Nanobody variants against a HicB-like antitoxin protein

The target was a HicB-like antitoxin of toxin-antitoxin system domain-containing protein.

Target sequence: MSRYSMIIQWSDEDQLFLVTIPEFSDRVIMPCTHGKTREDAIRSGEEVIEMYLEAWQAEGESIPEPSTLQIA

Starting nanobody sequence: QVQLVESGGGMVQPGGSLRLSCAASGFTFSFAWMSWVRRAPGKGPEWVSDISPKGDSIYYADSVKGRFTISRDNAKNTLYLQMNSLKPEDTALYYCVKSSYTPTGLLYSWGQGTQVTVSS

Here is the predicted structure of the unmutated complex.
Amino acid sequence: MSRYSMIIQWSDEDQLFLVTIPEFSDRVIMPCTHGKTREDAIRSGEEVIEMYLEAWQAEGESIPEPSTLQIA
Amino acid sequence: QVQLVESGGGMVQPGGSLRLSCAASGFTFSFAWMSWVRRAPGKGPEWVSDISPKGDSIYYADSVKGRFTISRDNAKNTLYLQMNSLKPEDTALYYCVKSSYTPTGLLYSWGQGTQVTVSS
């Protein structure tokens, strides 16, 4: 189970839920995937996380750490 | 540079089948949502089917459910549309479409299309 964050926001212009993965934002343009429903957006976000981790591991690159919830 | 090249169109009788292909290059195919969109004579675009990067999420327009099957082969950078039980209403120019992202939303890249004609 992935511990990376997802931010899922409805876009009126695109009529889709857009997905941002904050831990990946230094390396990947965000939003980075979408879904027609919230459920499809979550599923596609998981696909994208797996694909980037696999690619980075295959190339010997560092893996972004999942964010820890911060207390103000 | 994104390149999308559709093939497999042609003329077929009602009830027939066709398989469309789209060869993709110039981007990481396995990371992209891909779509088939058709444009019938005198009509605007109709989004026929969408497939997520790994294929775990798939959408079909009601007009094609049960007759069309979208698939992808990420090892060959190829998108497919299997079209069965074709009807005259399916006559259209069929486009392979790639979703891309900007900070403000989606952009689409379109192929040139492949013509499907279903004549009675």

Every structure and binding outcome here was computed, and none was measured.

The first trial was K54R, in the binder's CDR2 loop (numbered sequentially along the chain). Lys54 lay against target Glu47 and Met51, hydrogen-bonded to Glu47 through its backbone and formed a salt bridge with Glu50. The swap was predicted to strengthen binding. Arg54 kept those contacts and added a salt bridge to target Glu54, probably because its broad, charged tip could span neighboring turns of this acidic helix. This variant became the reference, the best design so far and the basis for further swaps.

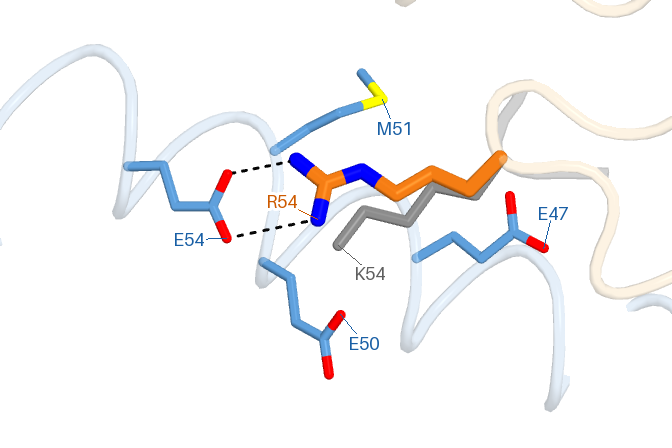
The K54R swap, with the old side chain in gray, the new one in orange, and target Glu47, Glu50, Met51 and Glu54 in blue. In every panel, a dashed line is a polar contact in that particular model; a bond that most other predictions lack is treated as absent in the text.

In CDR1, F31G removed a ring that rested on target Met51 and Tyr52. Computed binding fell sharply, and the variant could not be placed on the target with confidence. Glycine has no side chain, so it presumably left this hydrophobic patch uncovered.

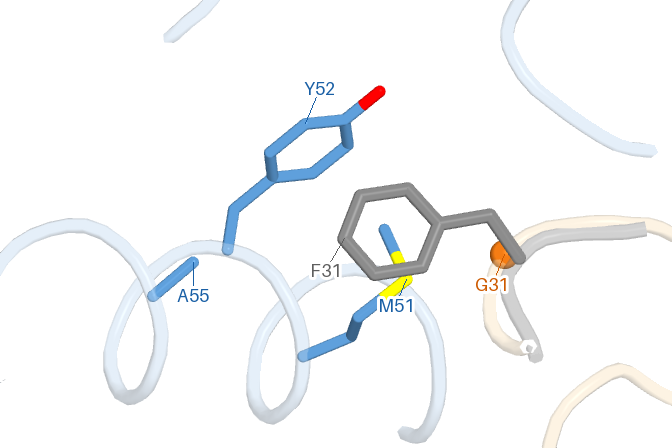
F31G beside target Met51, Tyr52 and Ala55.

Next came Y59L, at a CDR2 tyrosine that leaned on target Lys36. It was predicted to weaken binding. Leu59 still touched Lys36, so the contacts did not explain the loss, though a flat ring may fit along the lysine better than a branched chain.

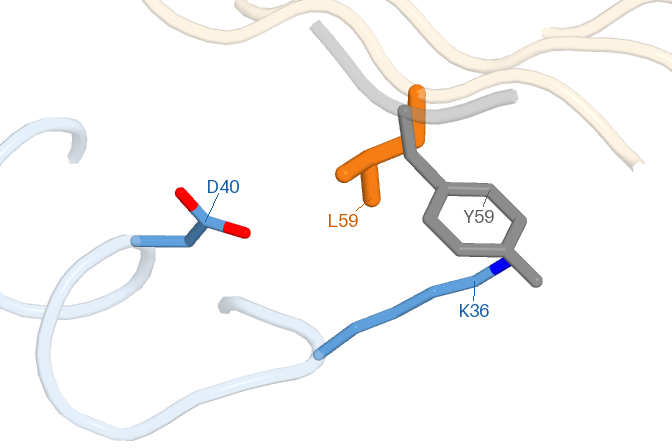
Y59L with target Lys36 and Asp40.

R54I replaced the binder arginine that paired with target Glu50 and Glu54 and lay against Glu47 and Met51. The swap was predicted to be very harmful, and no reliable arrangement of the complex emerged. Short, branched and nonpolar, isoleucine probably had little to offer the glutamates.

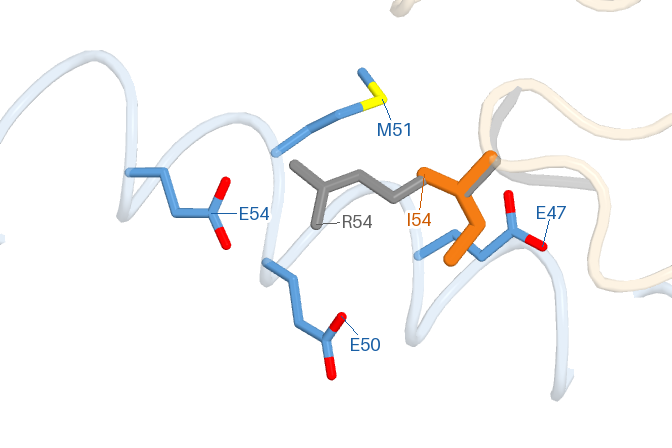
R54I laid onto the earlier design's pose, with target Glu47, Glu50, Met51 and Glu54.

The neighboring binder residue, Pro53, touched target Met51, and P53T changed it to threonine. Computed binding went down. Thr53 kept the Met51 contact and even gained hydrogen bonds to target Glu47, so the contacts alone gave no explanation. Proline's rigidity may have helped hold CDR2 in shape.

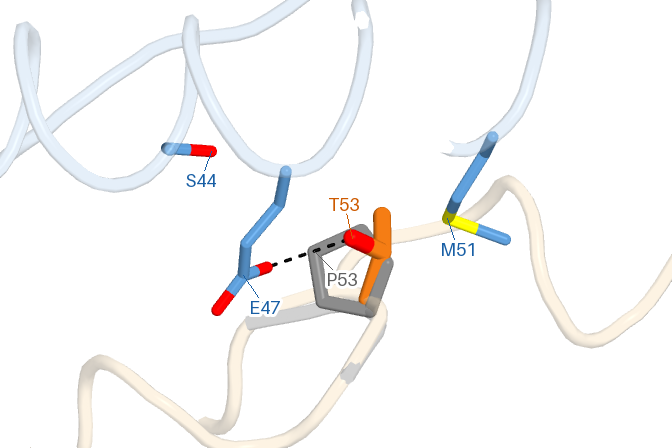
P53T near target Ser44, Glu47 and Met51.

D56S altered a CDR2 aspartate that touched target Glu47 and hydrogen-bonded to it through the backbone, placing like charges close together. The swap was predicted to be helpful and was carried into the reference. Ser56 bonded to Glu47 through both backbone and side chain and rested against target Arg43, while the backbone of binder Gly55 also gained a bond to Glu47. Relief of charge repulsion was the likely benefit.

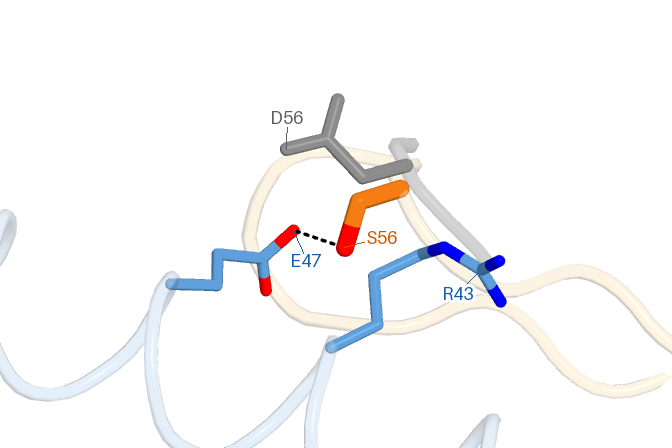
D56S alongside target Arg43 and Glu47.

In CDR3, Y108W enlarged a residue that only grazed target Leu16. This was predicted to weaken binding. Trp108 settled against Leu16, and binder Trp33 gained hydrogen bonds to target His34 and Ser44, but binder Leu106 lost its own contact with Leu16. The larger ring may have displaced a better-fitting neighbor.

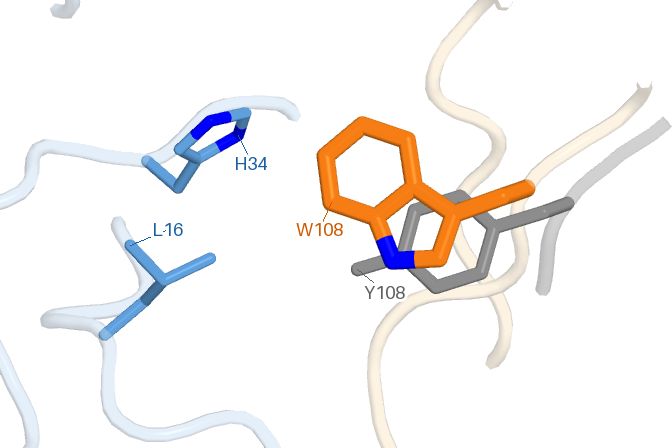
Y108W with target Leu16 and His34.

F31K put a lysine where the binder's phenylalanine met target Met51 and Tyr52. Computed binding dropped. Lys31 still reached both residues, but a flexible chain with a charged end probably suited the patch less well than an aromatic ring.

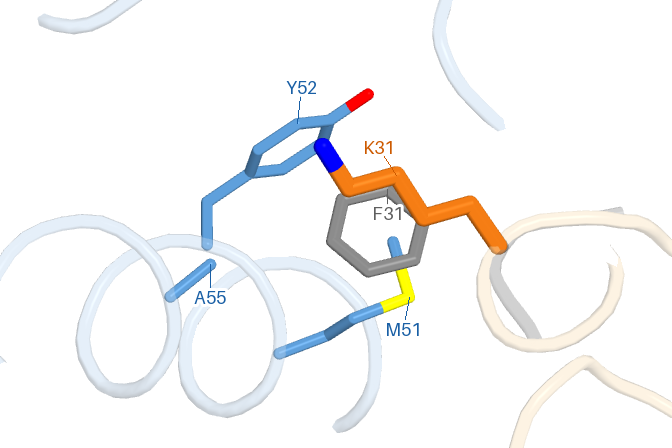
F31K next to target Met51, Tyr52 and Ala55.

Also in CDR1, W33N shrank a tryptophan that hydrogen-bonded to target Thr33 and lay against His34. The swap was predicted to be harmless but brought no gain, so the reference kept Trp33. Asn33 made the same contacts, although binder Ser56 lost touch with target Arg43. The large ring appeared to be dispensable.

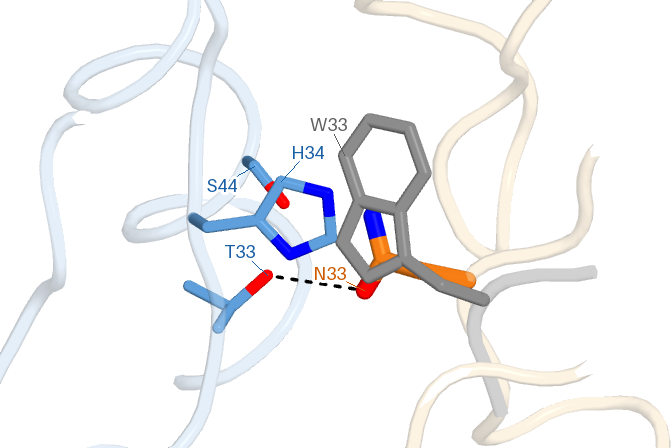
W33N near target Thr33, His34 and Ser44.

R54E reversed the charge of the binder residue that formed salt bridges with target Glu50 and Glu54. It was predicted to weaken binding greatly. There was no trustworthy pose to inspect, but repulsion from the target's cluster of glutamates was the likely cause.

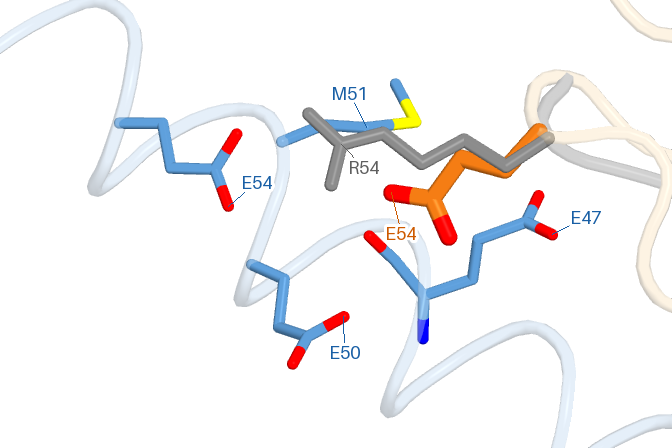
R54E laid onto the earlier design's pose, among target Glu47, Glu50, Met51 and Glu54.

Y101N changed a CDR3 tyrosine that stretched across target Pro31, Cys32 and Thr33 and hydrogen-bonded to His34. Computed binding went down. Asn101 touched Pro31 and Cys32 and bonded to the Pro31 backbone, but no longer reached Thr33 or His34. Elsewhere, binder Pro103 met target Ile29, while binder Arg54 and Leu106 lost target Glu50 and Leu16, respectively. Asparagine was probably too short to cover this strand.

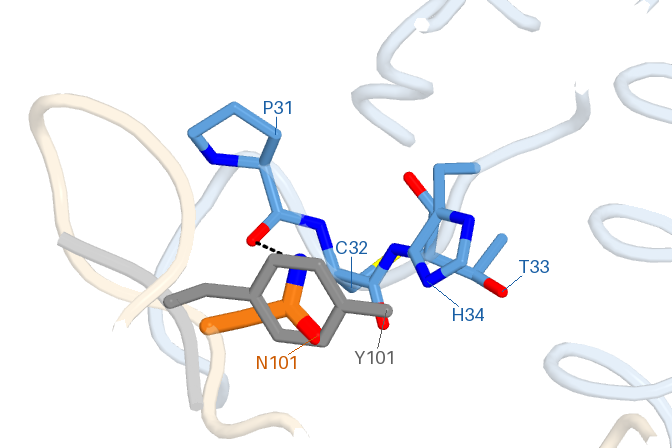
Y101N along target Pro31, Cys32, Thr33 and His34.

S56F placed a bulky ring where the binder's serine touched target Arg43 and hydrogen-bonded to Glu47. Computed binding stayed about level, and Ser56 remained in the reference. Phe56 simply rested on Glu47, without the hydrogen bonds. That suggested the earlier gain from D56S owed more to removing the negative charge than to serine's hydroxyl.

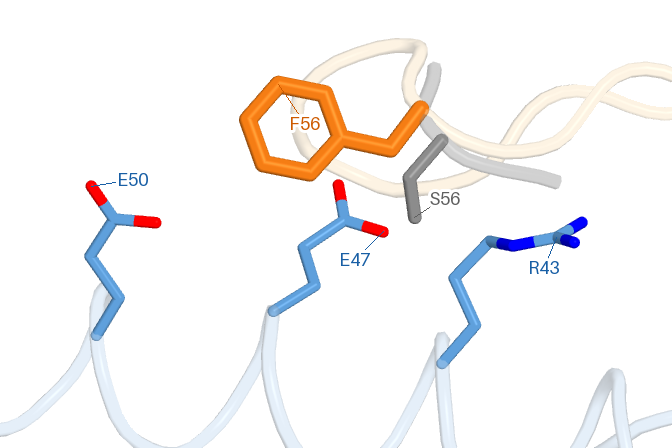
S56F with target Arg43, Glu47 and Glu50.

One position along, S57N lengthened a binder serine that hydrogen-bonded to target Ser44. Computed binding rose sharply, and the variant became the reference. Asn57 kept a bond to Ser44, added others to target Arg43 and the Asp40 backbone, and nestled against Asp40. Binder Tyr59 now touched Asp40 and bonded to it and to the backbone of target Lys36, while binder Asp50 lost its salt bridge to that lysine. The amide, which both donates and accepts hydrogen bonds, seemed to support a wider polar network that outweighed the loss.

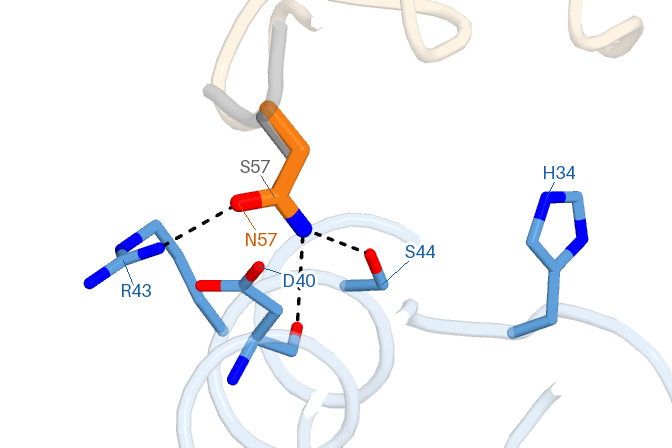
S57N among target His34, Asp40, Arg43 and Ser44.

L106G stripped the side chain from a CDR3 leucine that sat against target Asp14 and Leu16, with its backbone bonded to Asp14. The swap was predicted to be very harmful. Gly106 made no lasting contact, and binder Ser56 and Tyr101 lost their packing against target Glu47 and Pro31, respectively. The leucine may have been an anchor that steadied the wider interface.

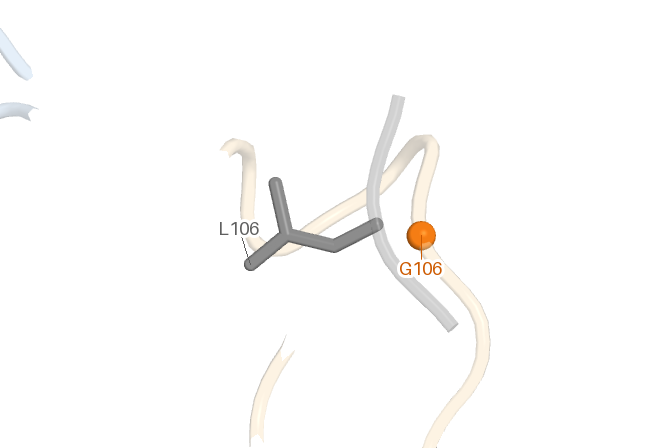
L106G, with the earlier binder laid onto the new pose.

R54Q exchanged the binder arginine, whose salt bridge in this reference was to target Glu54, for a neutral amide. It was predicted to weaken binding. Gln54 kept the backbone bond to target Glu47 and the contacts with Glu47 and Met51, but the salt bridge vanished and binder Pro53 slipped off Glu47. A long polar chain apparently preserved the fit without replacing the charge attraction.

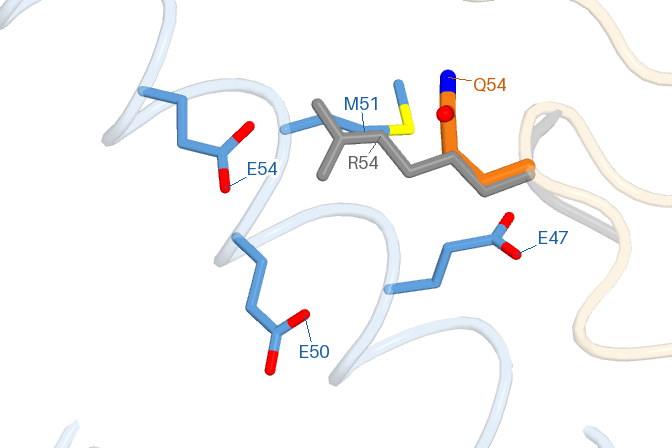
R54Q beside target Glu47, Glu50, Met51 and Glu54.

With F31M, a flexible hydrophobic chain replaced the binder's ring against target Met51 and Tyr52. Computed binding declined. Met31 touched both residues, and binder Asp50 regained its salt bridge to target Lys36, so the contacts offered no clear cause. Taken with the glycine and lysine trials, the result pointed to a preference for phenylalanine's flat, rigid shape.

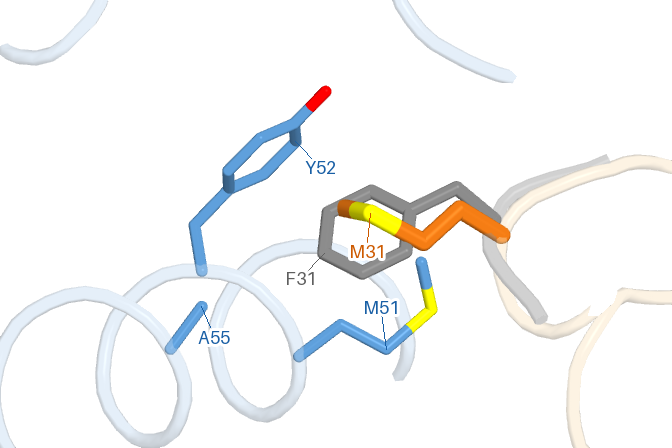
F31M with target Met51, Tyr52 and Ala55.

G105E added an acidic side chain to a CDR3 glycine that just brushed target Asp14 and Leu18. Computed binding fell steeply. Glu105 found no stable partner, binder Leu106 lost its backbone bond to Asp14, and binder Tyr101 lost its contact with target Thr33 and its bond to His34. Either the added bulk or repulsion from Asp14 could have shifted the loop.

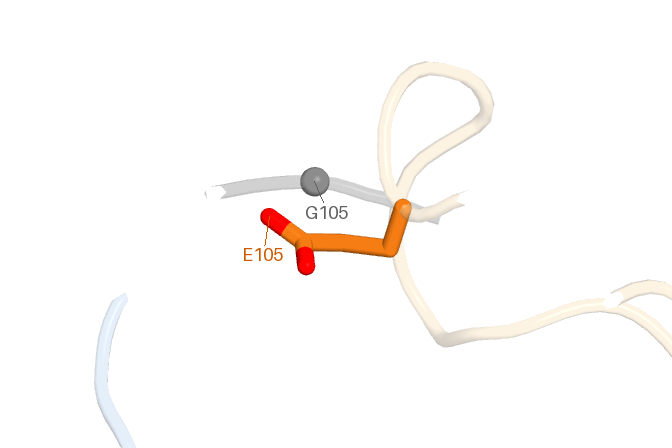
G105E, with the earlier binder laid onto the new pose.

G105R gave the same binder glycine, at the edge of target Asp14 and Leu18, a basic side chain. The swap was predicted to be neutral and was not kept. Arg105 lay against target Glu13 and formed a salt bridge with it, while binder Leu106 lost target Leu16, perhaps an even trade. Since a large residue was tolerated, glutamate's problem was more likely its charge.

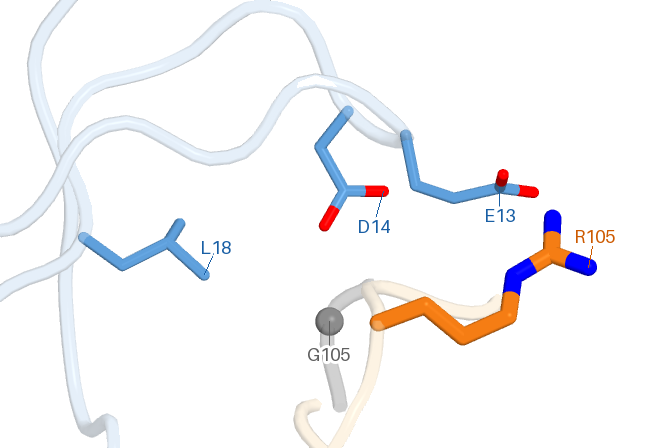
G105R near target Glu13, Asp14 and Leu18.

The best design overall carried K54R/D56S/S57N. It was predicted to bind far more strongly than the starting nanobody, and its interface was modelled with confidence.

Final sequence: QVQLVESGGGMVQPGGSLRLSCAASGFTFSFAWMSWVRRAPGKGPEWVSDISPRGSNIYYADSVKGRFTISRDNAKNTLYLQMNSLKPEDTALYYCVKSSYTPTGLLYSWGQGTQVTVSS

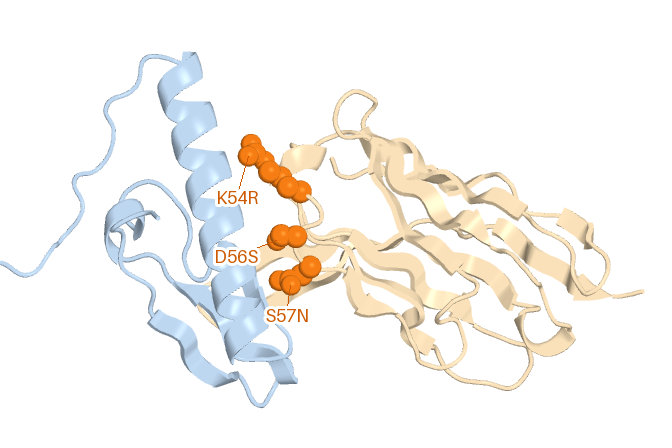
The whole final complex, with the target in pale blue, the binder in pale orange and the side chains that differ from the start as orange spheres.

Against the target helix running from Asp40 to Ala55, the predictions favored a CDR2 matched in charge and hydrogen bonding. Binder position 54 did best with a long, positive side chain, with arginine ahead of lysine and glutamine and far ahead of isoleucine and glutamate. Position 57 favored asparagine, which reached target Asp40, Arg43 and Ser44. Position 56 accepted either of the uncharged residues tried, serine or phenylalanine, while Pro53 and Tyr59 each outranked their replacement.

Around that polar center, the predictions favored binder Phe31 on target Met51 and Tyr52, binder Tyr101 across target Pro31 to His34, and binder Leu106 against target Asp14 and Leu16. There was some freedom at binder position 33, which tolerated asparagine, and at 105, which tolerated arginine. The changes to avoid, by these predictions, were cutting binder Phe31 or Leu106 down to glycine, enlarging Tyr108 to tryptophan, and placing negative charge at binder positions 54, 56 or 105, each of which faced acidic target residues.